Researcher: The target is a Knr4/Smi1-like domain-containing protein: MWTEAVTALPGTTLFQPPASEQSLVHCATVLGHPLPADLAALLRESNGIEGEYGDGLIWSAERIASENQSLRADAELATLYMPFDPLLFFADAGNGDLFALLARIDRPDVLVWNHEDDSRTWVAPSLAKYLEWWLTGRIEL

The starting design is a 74-residue minibinder: HATVEERRIERAESISDKVYEKVREALERHGIDTEGFTRDQLLRNGTFIENPEGKTYYVIIDGKLFEIYNELDQ

Computed backbone of the complex, before any changes:
């Protein structure tokens, strides 16, 4: 259970009602690819998870759809930065940087996107480890 | 002061040069001839991901992922 695992970690977190199947299908339709399996499973338990200061530890299905659609559709950014469509953004780091999964490659790695210099950096081997390492302070940005 | 857009343009130009060189070098170290790729193909279709803990890079080009050992001293 994703919510039990998060509750066992340090910090104050807020859960949401489960994402409906309709919301998950809509998200995948907007993105043009399936959601990564662990992320979809988490969203079926809680449609996003908020951290202590209201930051998105895991965005809702609706926010995932809208933020990724916006970044992927921005023609000006597409000529200046590396492509966004290989990434699936799903969380904030609280400083304008975003966490991402790989959108179309079947690997569970979690990355951080630095919005200032467009760097993409590996931070965790899975969504579960992202939650553990971020909430315990192991991921340093 | 510079606008958000102007800062992004300057940053992207610097990143693009750095990304191009690292991707080209990594591909050639793994036996892939980069003369078959234009600079624009590498920059527009490539995603470069650093993994400093594992001392590797991931490079995604045309939906394919290459895992390449990072030799940053080179």
């Amino acid at each position: 259970m994703w919510t039990e695992a998060v509750t066992a970690l340090p910090g104050t977190t807020l859960f949401q009602p489960p994402a409906s199947e309709q919301s998950l299908v809509h998200c995948a339709t907007v993105l043009g690819h399936p959601l990564p399996a662990d992320l979809a499973a988490l969203l079926r338990e809680s449609n996003g998870i908020e951290g202590e200061y209201g930051d998105g530890l895991i965005w809702s299905a609706e926010r995932i759809a809208s933020e990724n659609q916006s970044l992927r559709a921005d023609a000006e950014l597409a000529t200046l930065y590396m492509p966004f469509d290989p990434l699936l953004f799903f969380a904030d780091a609280g400083n304008g940087d975003l966490f991402a999964l790989l959108a179309r490659i079947d690997r569970p790695d979690v990355l951080v996107w630095n919005h200032e210099d467009d760097s993409r950096t590996w931070v965790a081997p899975s969504l579960a480890k992202y939650l553990e390492w971020w909430l315990t302070g192991r991921i340093e940005l | 002061h510079a606008t958000v857009e102007e800062r992004r343009i300057e940053r992207a130009e610097s990143i693009s040069d750095k990304v191009y060189e690292k991707v080209r070098e990594a591909l050639e170290r793994h036996g892939i001839d980069t003369e078959g790729f234009t600079r624009d193909q590498l920059l527009r279709n490539g995603t470069f991901i650093e993994n400093p803990e594992g001392k590797t890079y991931y490079v995604i080009i045309d939906g394919k992922l290459f895992e390449i050992y990072n030799e940053l001293d080179q």

Where do they meet?

Modeller: The binder's first strand pairs backbone to backbone with target R120 and W122, with binder I49 against target L111. Its helices cover target L80 to M82, D117 and D118, while its other strands reach target I105 and R107. All structures and binding effects here are inferred by computation, not observed.

Researcher: Should I prioritize R to Y at position 11, E to K at 53 and F to E at 66?

Modeller: Yes, predicted binding rises sharply, making this the current lead. In the first helix, arginine only grazes the target, whereas tyrosine rests against target D117 and S119. Binder V4 and R7 also gain contacts, while positions 53 and 66 gain none. The ring may seat the helix better, though the swaps share the credit.

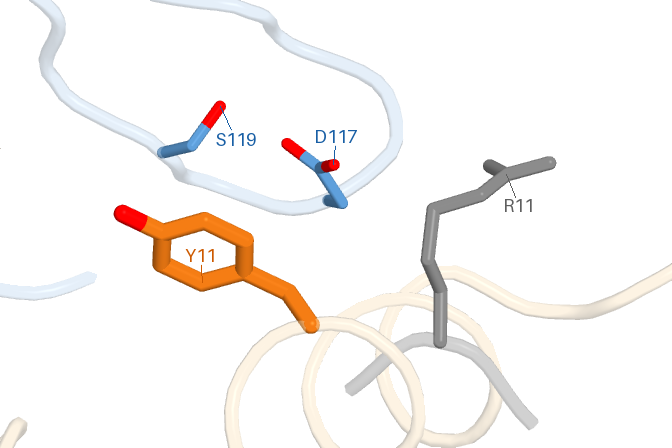
R to Y at position 11, old binder overlaid on the new pose, with the old side chain gray, the new orange, and target D117 and S119 blue. These views use one predicted model apiece and draw its polar contacts as dashes; the text counts only contacts that most of the models share.

Researcher: Is T to W at position 47 a gain, a loss or neutral?

Modeller: A large predicted loss. The loop threonine sits by target P86, and with tryptophan the binder cannot be placed reliably. The bulky ring probably lacks room.

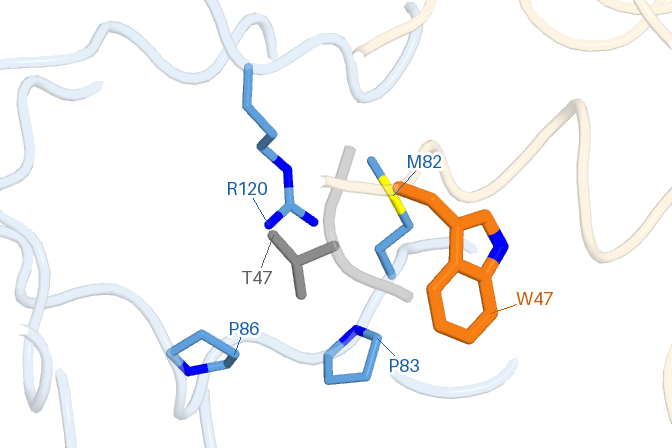
T to W at position 47, overlaid on the earlier pose near target P83 and P86.

Researcher: Tell me what F to I at position 48, E to N at 50 and E to N at 67 do to affinity.

Modeller: They lower predicted affinity greatly. Binder I48 and N50 pick up target M82 and T121, but the third strand loses its salt bridge from position 67 to target R107, and binder I49 leaves target R120. Those losses may outweigh the added packing.

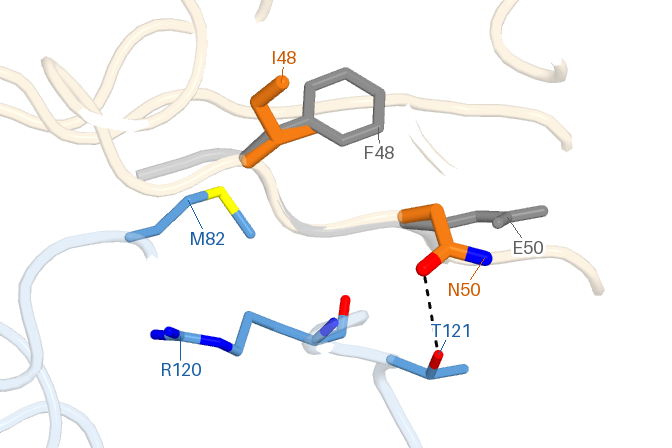
E to N at position 50 and F to I at 48, with target M82, R120 and T121.

Researcher: Would you prioritize L to W at position 43, E to T at 50 and E to D at 67?

Modeller: No, modelled binding falls. Binder W43, in the third helix, hydrogen-bonds to target D118, binder T50 does so to target T121, and the salt bridge survives. These favorable-looking contacts don't explain the decline.

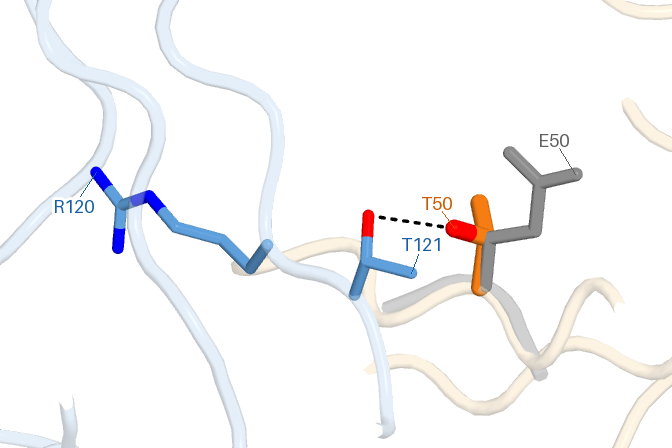
E to T at position 50, with target R120 and T121.

Researcher: How would you label R to F at position 44, L to V at 65 and E to D at 67?

Modeller: Neutral in the predictions, so the current lead stays. Binder F44 keeps target M82 and adds D118, while binder V65 and D67 both engage target R107. The extra contact brings no clear benefit.

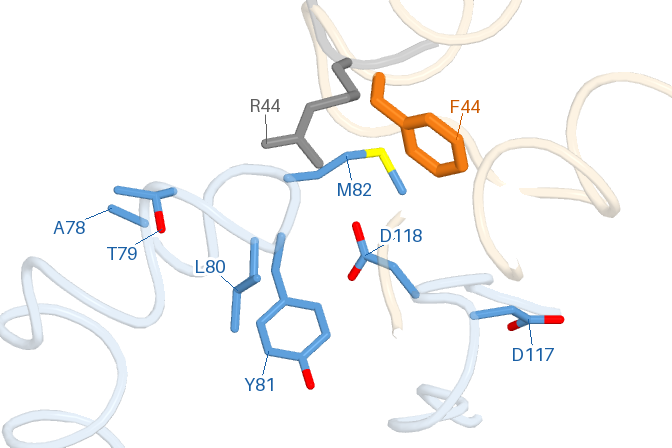
R to F at position 44, with target Y81, M82 and D118.

Researcher: What does E to F at position 50 do to affinity?

Modeller: It lowers computed affinity. Strand pairing with target R120 and W122 persists, since it uses backbone atoms. The ring adds no packing of its own, and binder E67 loses its salt bridge, which may contribute.

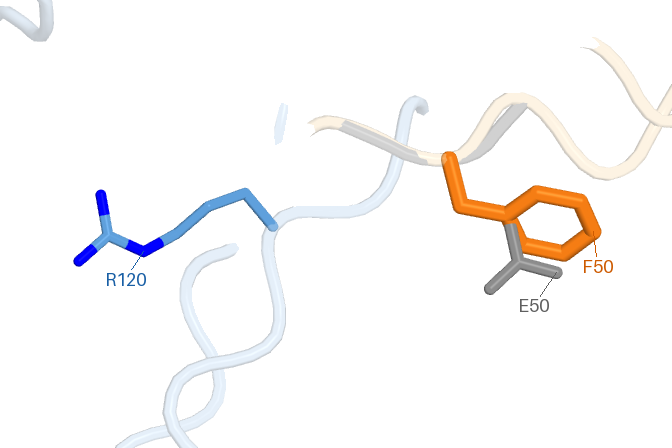
E to F at position 50, with target R120.

Researcher: Is L to V at position 65 worth prioritizing alone?

Modeller: No, expected binding falls. Both side chains touch target I105 from the third strand, but the shorter valine may cover it less well. Its companion swaps in the neutral candidate perhaps compensate.

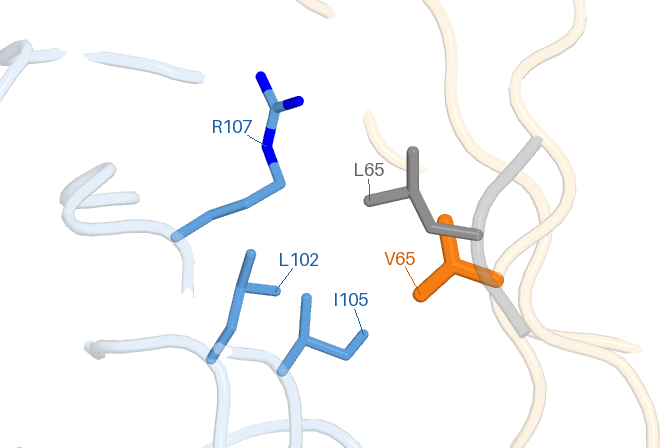
L to V at position 65, with target L102, I105 and R107.

Researcher: Gain, loss or neutral for I to F at position 60?

Modeller: A predicted loss. From the second strand, phenylalanine keeps target P86 and I105 and also reaches L102. The contacts don't account for the result, though a rigid ring might fit less comfortably.

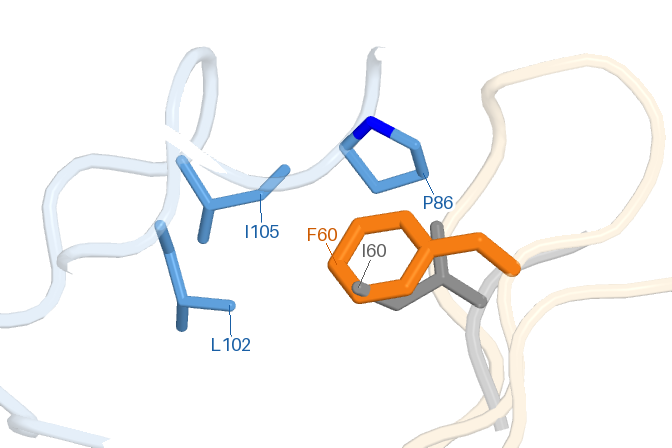
I to F at position 60, with target P86, L102 and I105.

Researcher: Tell me how Y to I at position 20 affects affinity.

Modeller: It raises predicted affinity, and this candidate becomes the current lead. Neither residue, in the second helix, makes lasting contact with the target. The benefit could lie within the binder's own fold.

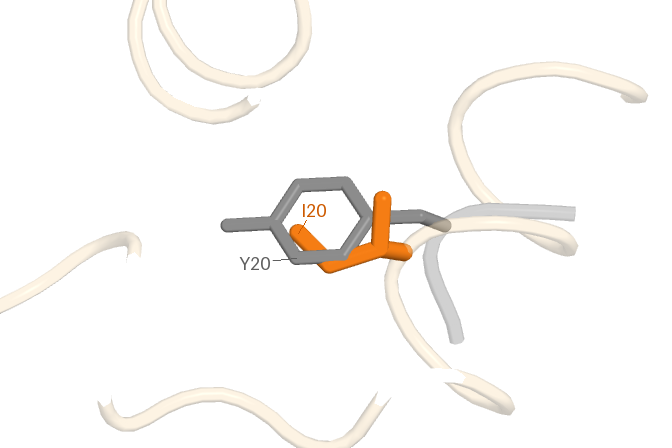
Y to I at position 20, with no target residue close enough to draw.

Researcher: Should I prioritize V to L at position 4, Y to R at 11 and Y to D at 69?

Modeller: No, computed binding falls. Binder L4 extends its reach and R11 forms a salt bridge with target D117, but binder R8 loses that same aspartate. Position 69 stays off the interface. Charge pairing may be a poor substitute for the ring, though this candidate doesn't isolate it.

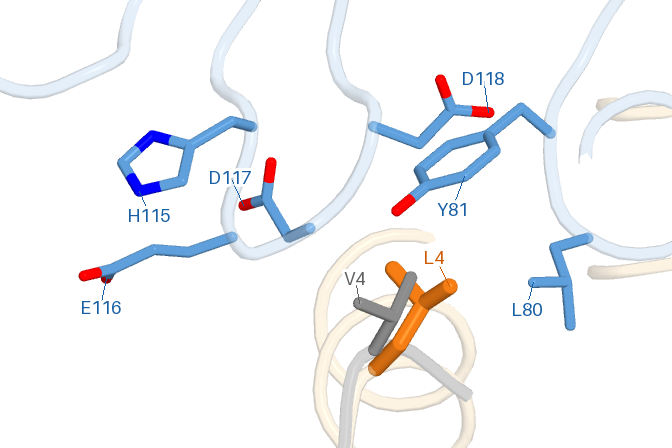
V to L at position 4, with target L80, Y81 and D117.

Researcher: Label Y to K at position 11, I to K at 49 and N to W at 51.

Modeller: A large modelled loss. Positions 11 and 51 keep their partners, but binder K49 gives up isoleucine's packing against target L111 and R120, and the strand pairing disappears. A charge is plausibly unwelcome at that hydrophobic spot.

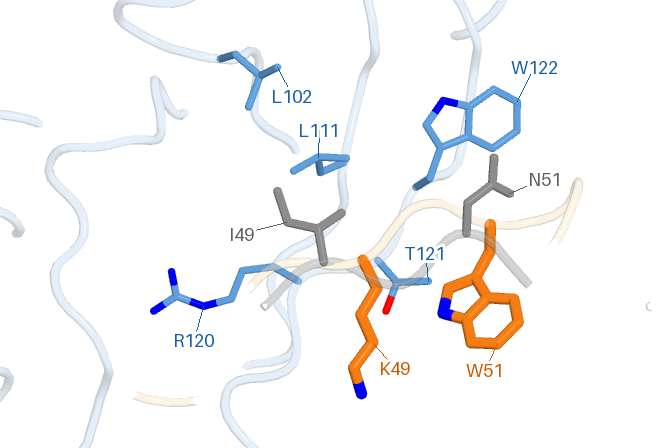
I to K at position 49 and N to W at 51, with target L111, R120 and W122.

Researcher: What happens to affinity with Y to N at position 11?

Modeller: It is predicted to drop. Asparagine only brushes target S119, and both it and binder R8 lose target D117. This single swap suggests that tyrosine's broad surface helps hold the helix there.

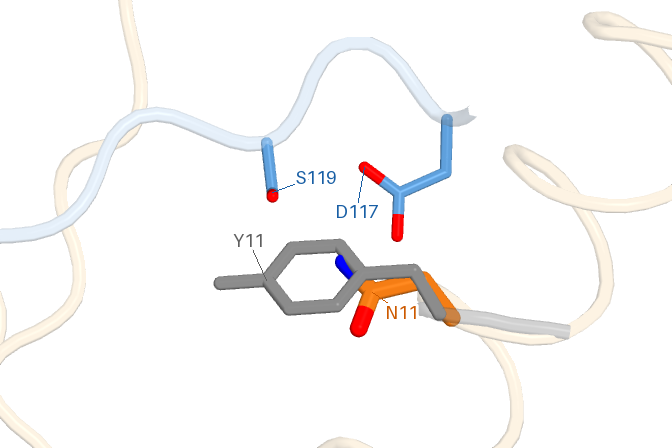
Y to N at position 11, with target D117 and S119.

Researcher: Do A to K at position 2, L to M at 43 and T to N at 47 deserve priority?

Modeller: Yes, predicted binding rises, and all three enter the current lead. Binder K2 has no stable partner, M43 skims target M82 as leucine does, and N47 stays lightly against target M82, P83 and P86. Such similar contacts leave the gain unexplained.

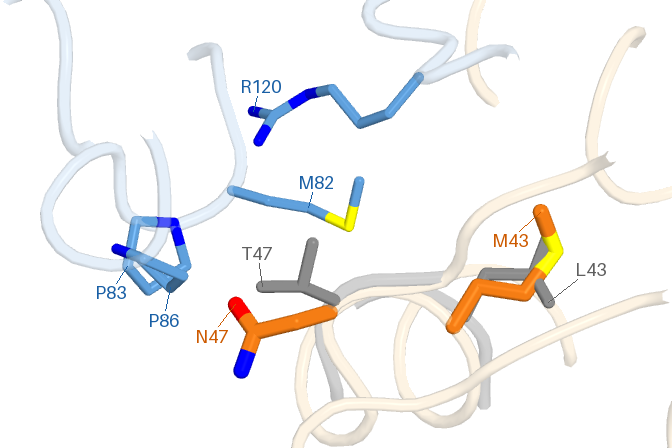
T to N at position 47 and L to M at 43, with target M82, P83 and P86.

Researcher: Which label fits R to Y at position 44, F to W at 48 and I to M at 60?

Modeller: Loss, and a large one by prediction. Tyrosine forfeits arginine's hydrogen bond to the backbone of target Y81, and binder R8 leaves target D117. Binder W48 remains peripheral, while M60 adds target P86. No single swap can take the blame.

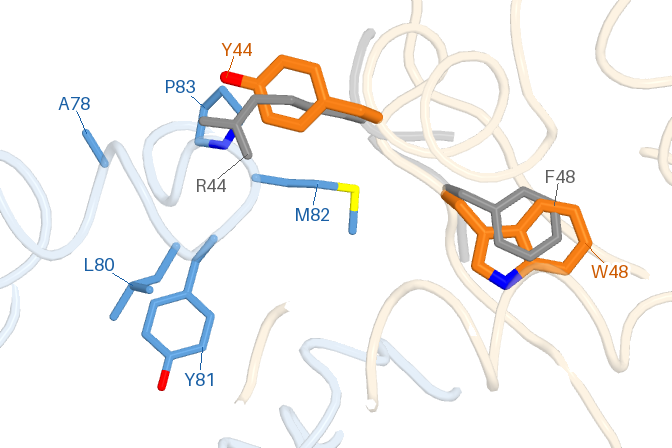
R to Y at position 44 and F to W at 48, with target Y81, M82 and P83.

Researcher: How does affinity respond to E to R at position 50, Y to R at 58 and I to K at 60?

Modeller: Expected affinity falls steeply, with no dependable bound arrangement. These swaps put positive charges on the binder's sheet and remove isoleucine from beside target I105. Repulsion from target R107 and R120 is a plausible cause.

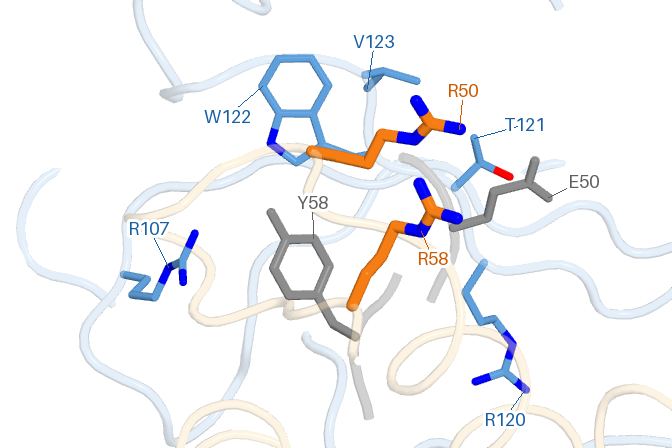
E to R at position 50 and Y to R at 58, overlaid on the earlier pose near target R107, R120 and W122.

Researcher: Would you prioritize Y to L at position 11, N to L at 47 and L to D at 65?

Modeller: No, modelled binding falls a long way. The binder shifts, its L47 settling against target P86, L87 and R120 while its first helix lets go of target E116 to S119. Aspartate also puts a charge beside hydrophobic target I105, probably at a cost.

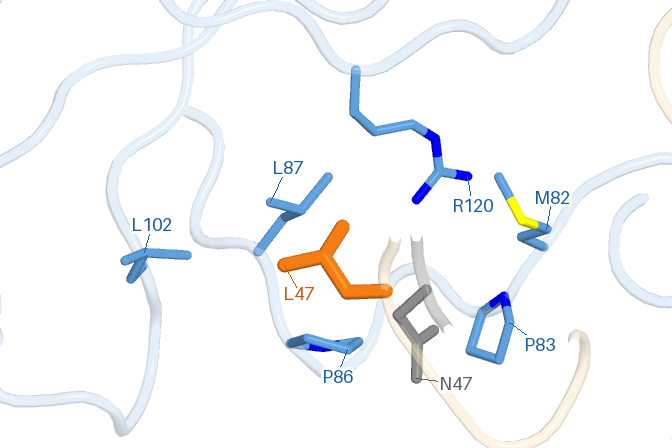
N to L at position 47, with target P86, L87 and R120.

Researcher: Classify R to V at position 44, I to D at 49 and I to M at 60.

Modeller: A large computed loss, and no trustworthy complex emerges. Valine cannot supply arginine's side-chain hydrogen bond, and aspartate likely suits target L111 poorly, although the effects can't be separated.

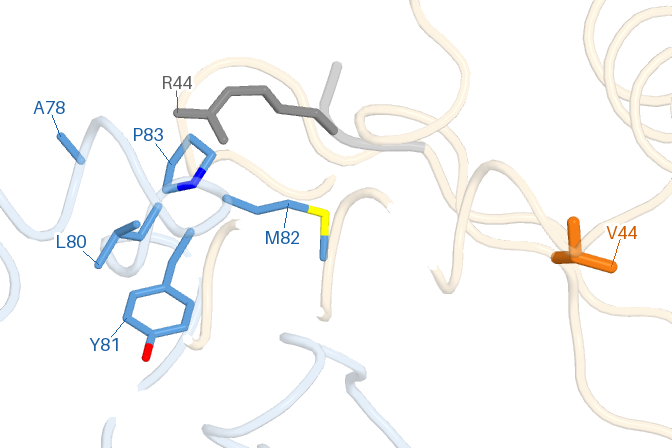
R to V at position 44, overlaid on the earlier pose near target Y81 and M82.

Researcher: Tell me what R to K at position 44 does to affinity.

Modeller: It leaves predicted affinity about unchanged, so the current lead keeps arginine. Lysine still lies against target M82 without bonding to target Y81, suggesting that this hydrogen bond is dispensable.

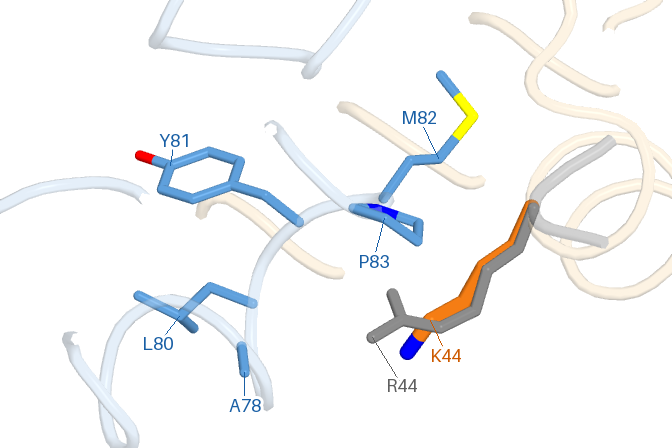
R to K at position 44, with target Y81 and M82.

Researcher: Should I prioritize L to R at position 65?

Modeller: No, predicted binding falls. Arginine retains leucine's contacts with target I105 and R107, but brings its positive charge close to the latter, probably causing repulsion.

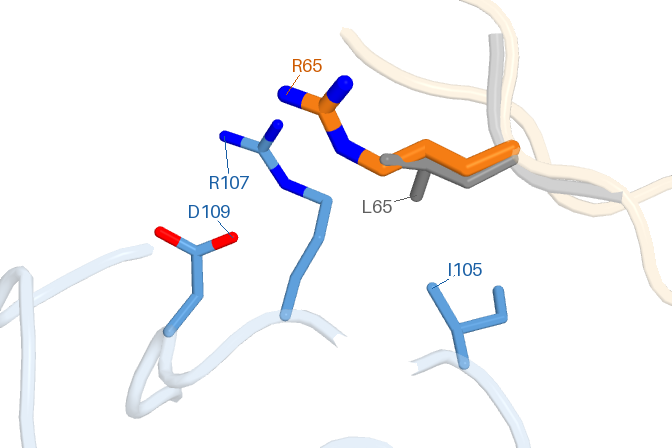
L to R at position 65, with target I105, R107 and D109.

Researcher: Which candidate comes out best overall?

Modeller: The one carrying K2, Y11, I20, M43, N47, K53 and E66. It has a confidently modelled interface and is predicted to bind far better than the start: HKTVEERRIEYAESISDKVIEKVREALERHGIDTEGFTRDQLMRNGNFIENPKGKTYYVIIDGKLEEIYNELDQ

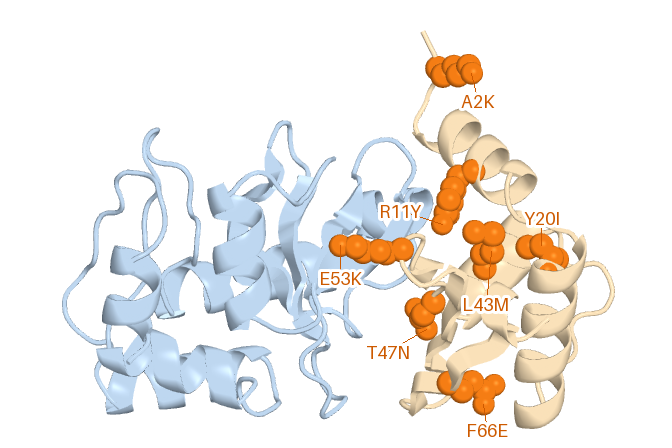
The final complex, target pale blue and binder pale orange, with side chains that differ from the start as orange spheres.

Researcher: So what does this target want from a binder?

Modeller: The predictions favor a strand that pairs through binder position 50 with target R120 and W122, supported by aliphatic side chains: binder I49 against target L111, and binder I60 and L65 against target I105. On the first helix, they favor tyrosine at 11 over target D117 and S119, with binder R7 and R8 alongside. Position 44 accepts arginine or lysine against target M82, and 47 fares best small and polar.

They disfavor tryptophan at 47, phenylalanine at 50 or 60, and valine alone at 65. Every candidate with a charge at 49, 60 or 65 also fares worse, though only arginine at 65 is seen in isolation. Added contacts alone are no assurance of better predicted binding.